User: How does a nanobody grip a mostly helical patch whose hydrophobic side chains are bordered by charged ones? The target is the transcription regulator TrmB N-terminal domain-containing protein from Ignisphaera.

Target sequence: MSQQQDLVLKIVELLKYLEVLEGDEKTSHTLDELSKRWGVDADRARGILRKLRREGFVRRTRSGRYKLTLAAKVLIRIYKRVKR

Starting nanobody: EVQLVESGGRLVRTGGSLRLSCAASGRTSSLLAIGWFRQAPGKEREVVAAIILNGDESWHADFVKGRFTISRDNAKNTVYLQMNSLKPEDTAVYYCAALLRGGDRLSFRYWGQGTQVTVSS

Here is the predicted structure of the unmutated complex.
């Protein structure tokens, strides 16, 4: 399985969580904000963030907030247009 | 190691056309996508267009939709940005950058030096 096919599957699987973080360059979110918007408790939200960070889609700022990486922003835009 | 070289930027009149090229060399088999970015004086860098190198899916920013087209040469490691109906607000330094996974992280790690596009009134 190619790295690109694996990446496609991961971005599609995680798109619903990633869309919540979309915004301008200054947009960032706290764990509590993401927990509420994803409709999950804090432990589940931490797990989602851990996976998003591991995959390179999300980074944590110096203040402990969360933002999309540049790579994630580009890939979301590509694959949102491909969604049916 | 990957090296990216942009070319094709120059002065053109409003309404004109221009084709930018981004040639990739080195260990290019690990590249996932190429993006075109631009930065005008006093402005933040912005994504113009991007293309997936396996599968050829692409995206264009709304502000260039219908005017700019990203494409690539199947036989070469070269990605193009065709720019039509150019406007003065398209004046900027244009960069290409390569997306790849280093370890478990995705990043636009390799960037070209940029090519200046100037659109006169």

Advisor: It has to cover nonpolar surface without stranding charges away from water. All structures and binding outcomes here are computed, not measured. Numbering runs sequentially along each chain, and residues are the nanobody's unless assigned to the target.

User: What do L32→G and S58→I do?

Advisor: Computed binding goes down. In CDR1, L32 rests against target Q3, Q4 and L7, packing that glycine cannot supply, while S58 in CDR2 has no stable partner. The variant cannot be placed reliably, so blaming the glycine is only an inference.

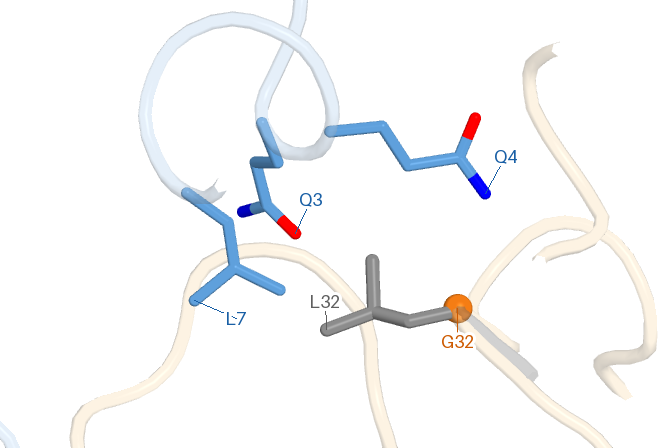
L32→G overlaid on the earlier pose near target Q3, Q4 and L7, with the old side chain gray, the new one orange and target residues blue. In every panel, a dashed line is a polar contact in that particular model; only those that persist from model to model count as bonds in the text.

User: How about L106→D with F108→L?

Advisor: The pair is expected to hurt. In CDR3, L106 contacts target L7 and F57, and F108 covers target L70, A71 and V74. No dependable pose emerges, but burying aspartate among hydrophobic groups is plausibly costly.

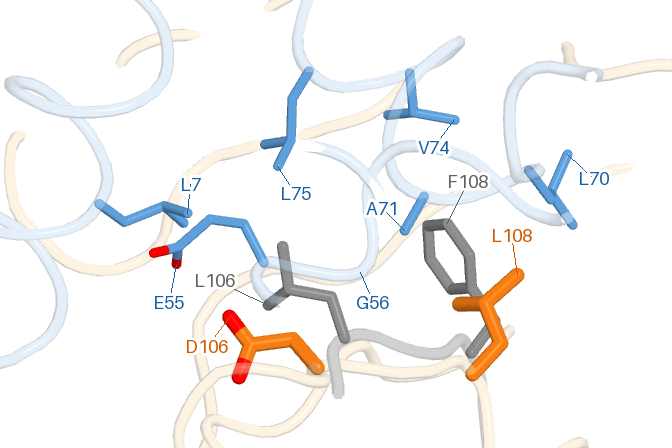
L106→D and F108→L on the earlier pose, with target L7, L70, A71 and V74.

User: And E57→F with S107→W?

Advisor: This variant is predicted to bind worse. E57 in CDR2 lies against target I78, and S107 in CDR3 grazes target A71. With two new rings and an uncertain pose, neither replacement can be singled out.

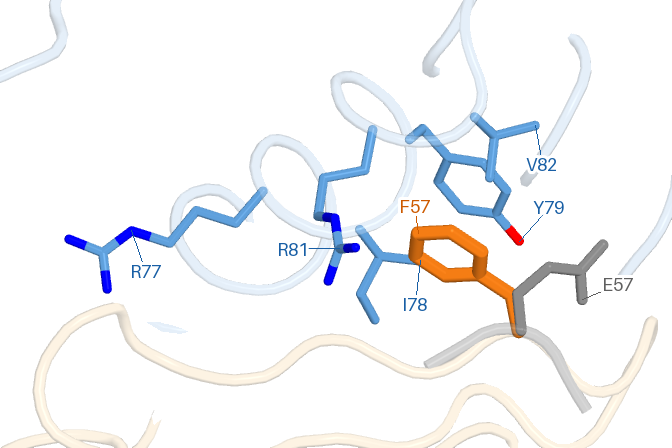
E57→F on the earlier pose, near target I78, Y79 and V82.

User: What about L32→Q and W59→Q?

Advisor: Computed binding drops, and the start remains the incumbent, the best so far. L32 meets the target's first helix, and W59 in CDR2 lies across target R77 and I78. Glutamines probably cover these surfaces less well, though their placement is unresolved.

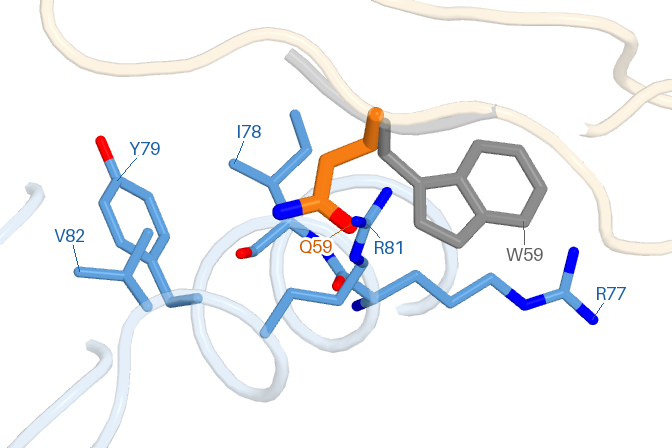
W59→Q on the earlier pose, beside target R77 and I78.

User: What follows from R101→K and D104→S?

Advisor: Computed binding goes up, making this CDR3 variant the incumbent. Position 101 loses its salt bridge to target E55 and stays near target K10, a like charge. S104, like the aspartate, only brushes target R54 and E55, but R105 gains a hydrogen bond to the target's R53 backbone. Removing a negative charge near target E55 may contribute, although neither replacement is tested alone.

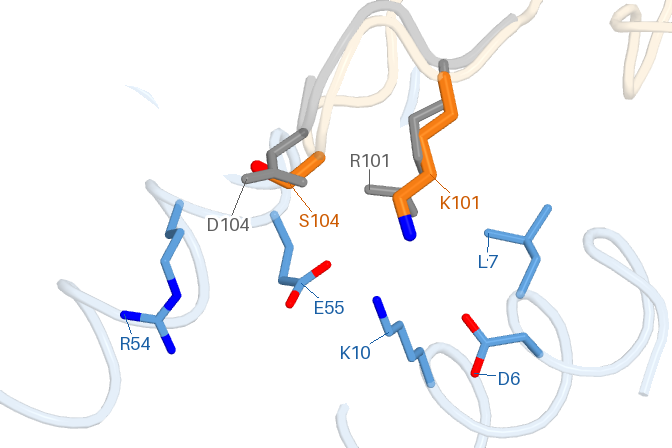
R101→K and D104→S with target K10, R54 and E55.

User: How do S104→Q and R105→S fare?

Advisor: They are expected to hurt. Q104 skims only target R54, and S105 gives up the bond to target R53. A backbone hydrogen bond between L106 and target E55 also disappears, as does E44's contact with target E25. CDR3 may be less well anchored.

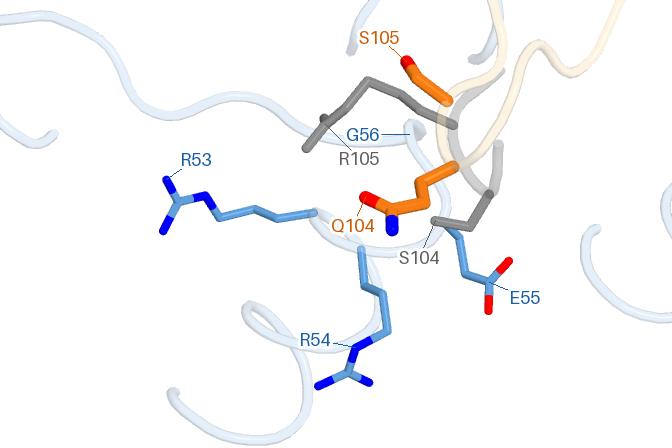
S104→Q and R105→S with target R53, R54 and E55.

User: What does W59→E do?

Advisor: Computed binding falls steeply. The broad ring over target R77 and I78 is gone, and no reliable pose remains. Glutamate could in principle pair with arginine, but nonpolar coverage seems to matter more here.

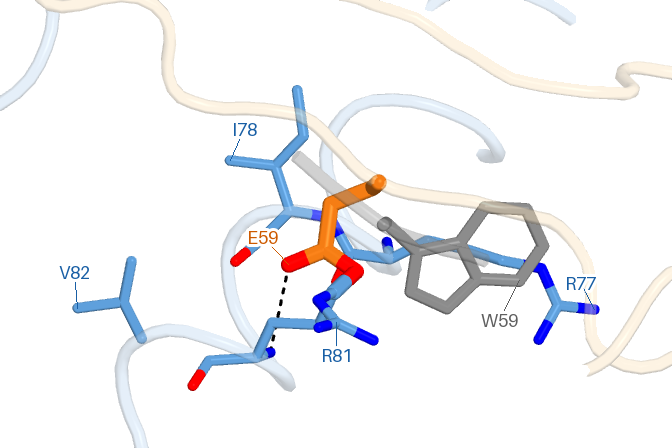
W59→E with target R77, I78 and R81.

User: And S107→F?

Advisor: The variant is predicted to bind far worse. Serine hardly touches target A71, yet with phenylalanine the complex has no convincing arrangement. Light contact need not mean spare room.

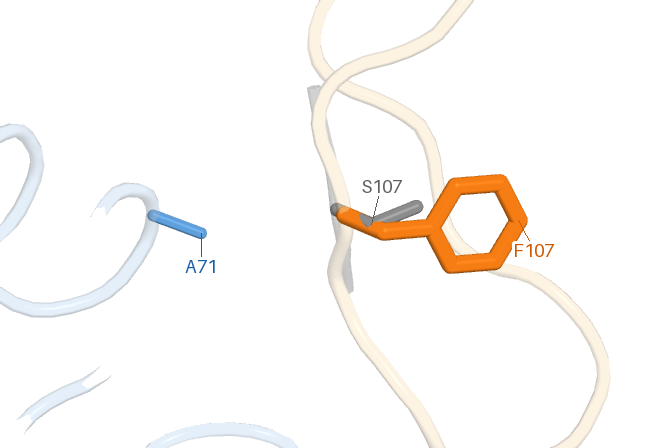
S107→F beside target A71.

User: What about S107→L?

Advisor: This too is expected to hurt badly, and again the pose is uncertain. A ring and an aliphatic chain both fare poorly beside target A71, suggesting that bulk is the difficulty.

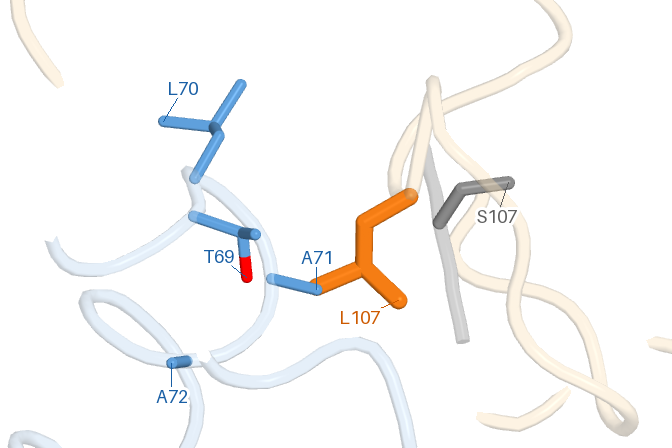
S107→L on the earlier pose, near target L70 and A71.

User: How does L106→W compare?

Advisor: It is predicted to bind better and becomes the incumbent. Tryptophan keeps leucine's contacts with target L7 and F57 and the backbone bond to target E55, while also reaching target I11. The larger side chain probably fills this hydrophobic patch more completely. K101 also forms a salt bridge with target E55.

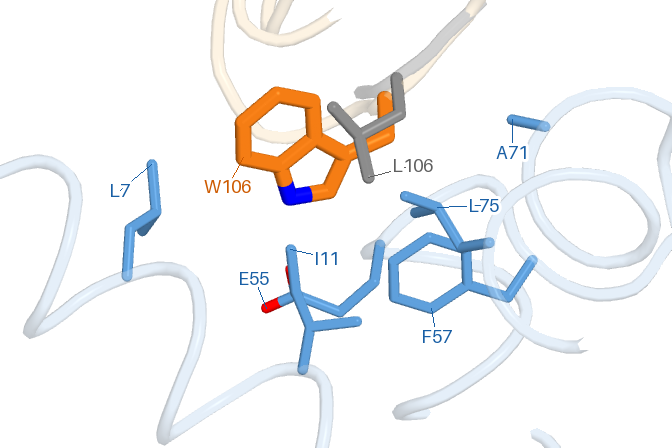
L106→W with target L7, I11, E55 and F57.

User: What happens with S104→G?

Advisor: Computed binding rises, and glycine is carried forward. The incumbent's serine hydrogen-bonds to the target's R54 backbone, whereas glycine merely grazes target R54 and E55. The contacts do not explain the gain; perhaps glycine lets the loop turn more easily.

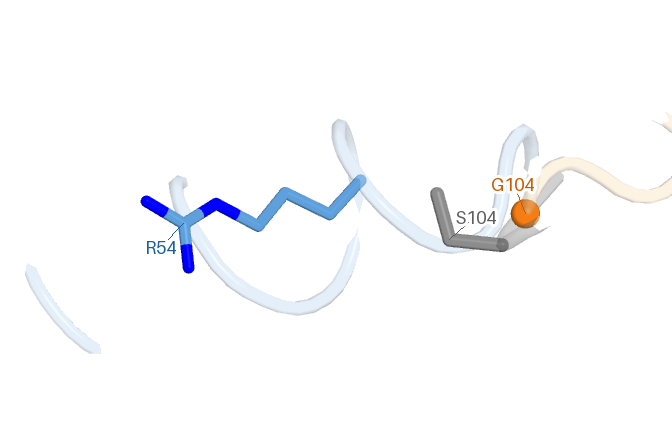
S104→G beside target R54.

User: And I52→W?

Advisor: Computed binding goes down sharply. I52 in CDR2 sits against target I78 and Y79, while tryptophan touches target V8, L75 and I78. Other contacts appear, but E57 leaves target Y79 and framework W111 leaves target L70. The ring may shift how the whole nanobody sits.

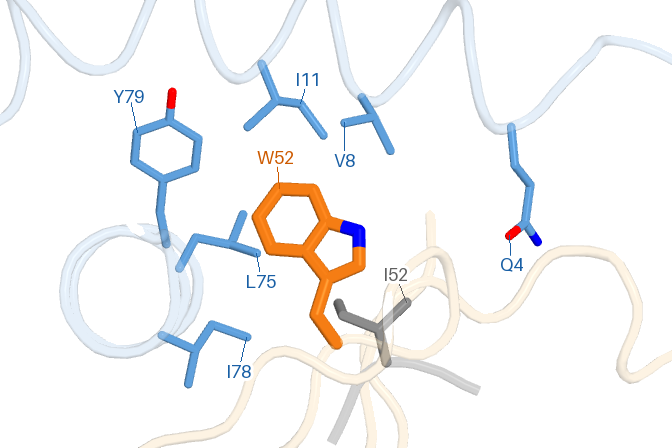
I52→W with target V8, L75, I78 and Y79.

User: What of K101→Y with R105→Y?

Advisor: Together they are expected to hurt greatly. Position 101 trades its salt bridge with target E55 for contact with target L7. Position 105 loses its bond to the target's R53 backbone and lies against target E55 and G56. Aromatic packing apparently does not repay the lost polar interactions.

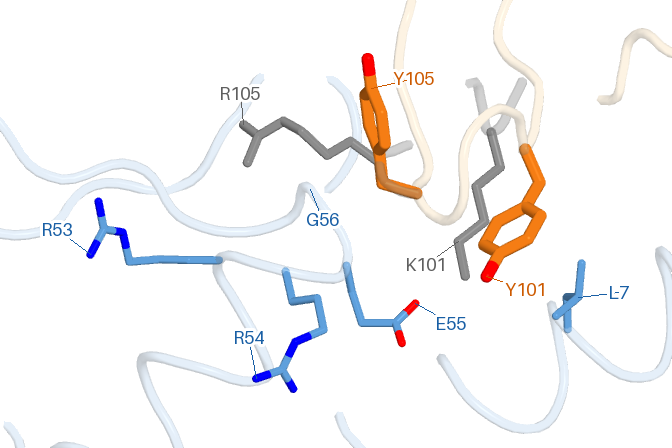
K101→Y and R105→Y with target L7, R53, E55 and G56.

User: How about L31→I and E57→L?

Advisor: The pair is expected to help, and both join the incumbent. Position 31 in CDR1 has no lasting contact before or after. E57 touches only target Y79, whereas leucine spans target I78, Y79 and V82, and framework E44 no longer sits near the like-charged target E25. Leucine's hydrophobic fit is the likelier cause, though it is not isolated.

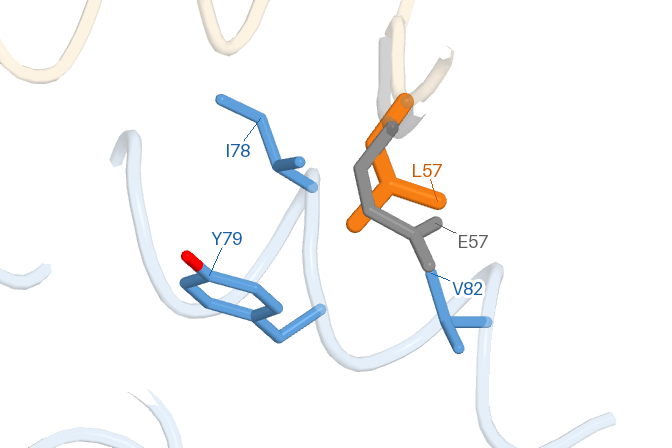
E57→L with target I78, Y79 and V82.

User: What do W106→I and S107→Q do?

Advisor: Computed binding declines. Isoleucine keeps the backbone bond and target F57, but exchanges target L7 and I11 for target G56 and A71. Q107 still only brushes target A71, and L32 gains contacts on the target's first helix. Shorter reach at 106 or added bulk at 107 could be responsible.

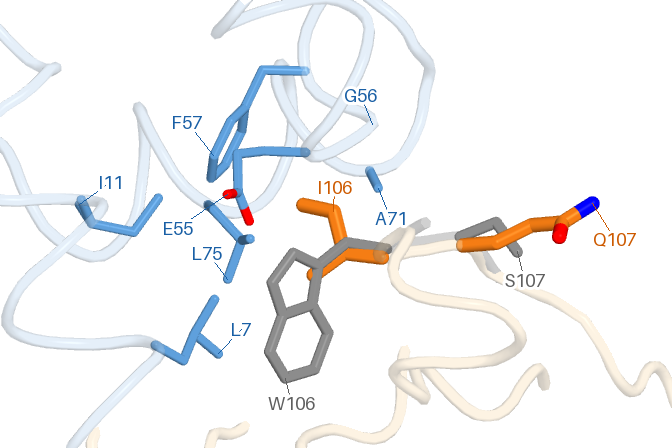
W106→I and S107→Q with target L7, I11, F57 and A71.

User: And F108→V?

Advisor: Predicted binding is about unchanged, so the incumbent stays. Valine retains target L70 and A71 but lets go of target V74, which framework F37 picks up amid other shifts. That compensation may make the ring dispensable.

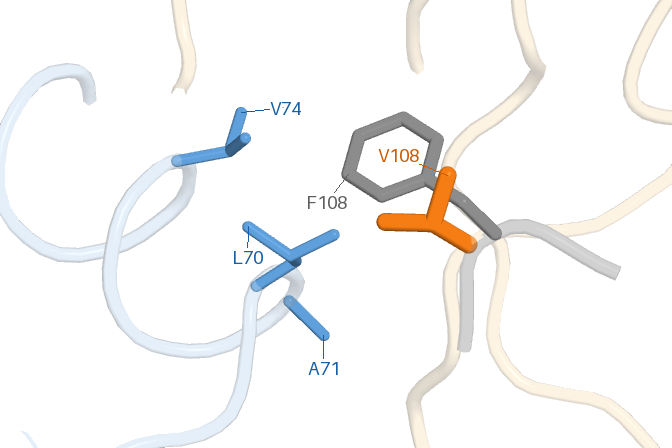
F108→V with target L70, A71 and V74.

User: What does L99→M do?

Advisor: It is predicted to bind much worse. L99 in CDR3 nestles against target A71 and L75. Methionine adds target V74, but W106 loses target I11. The longer chain may disturb neighboring packing, though these changes hardly explain so large a drop.

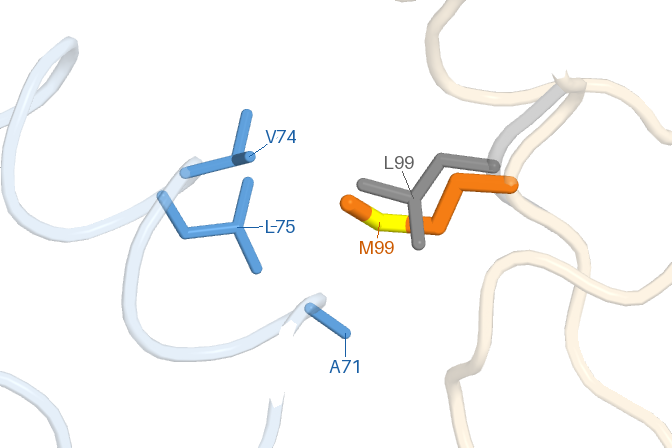
L99→M with target A71, V74 and L75.

User: Which design comes out best, and what does this target want?

Advisor: The incumbent carrying L31→I, E57→L, R101→K, D104→G and L106→W is predicted to bind far better than the start.

Its sequence: EVQLVESGGRLVRTGGSLRLSCAASGRTSSILAIGWFRQAPGKEREVVAAIILNGDLSWHADFVKGRFTISRDNAKNTVYLQMNSLKPEDTAVYYCAALLKGGGRWSFRYWGQGTQVTVSS

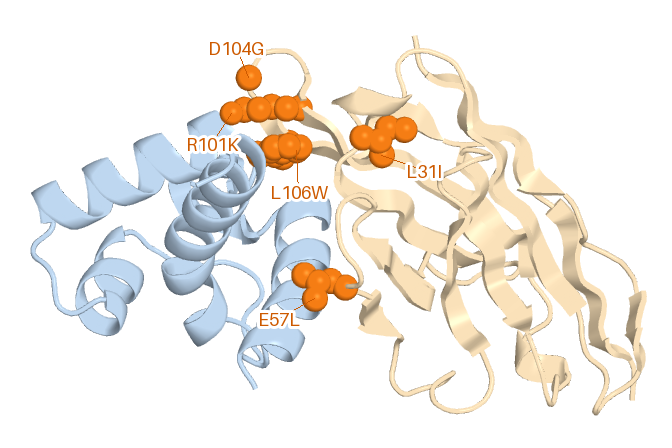
The final complex, with the target pale blue, the nanobody pale orange and side chains differing from the start as orange spheres.

The predictions favor a closely fitted hydrophobic face. In CDR2, I52, L57 and W59 cover target R77, I78, Y79 and V82, with branched aliphatic chains at 52 and 57 and a broad ring at 59. In CDR3, leucine at 99 suits target A71 and L75, and tryptophan at 106 reaches target L7, I11 and F57. Position 108 accepts phenylalanine or valine, working with framework F37, V47 and W111 around target L70 and V74.

At the polar edge around target E55, the favored combination is lysine at 101, glycine at 104 and arginine at 105. The predictions argue against bulk at 107, tryptophan at 52, methionine at 99, paired tyrosines at 101 and 105, and acidic side chains on the hydrophobic face.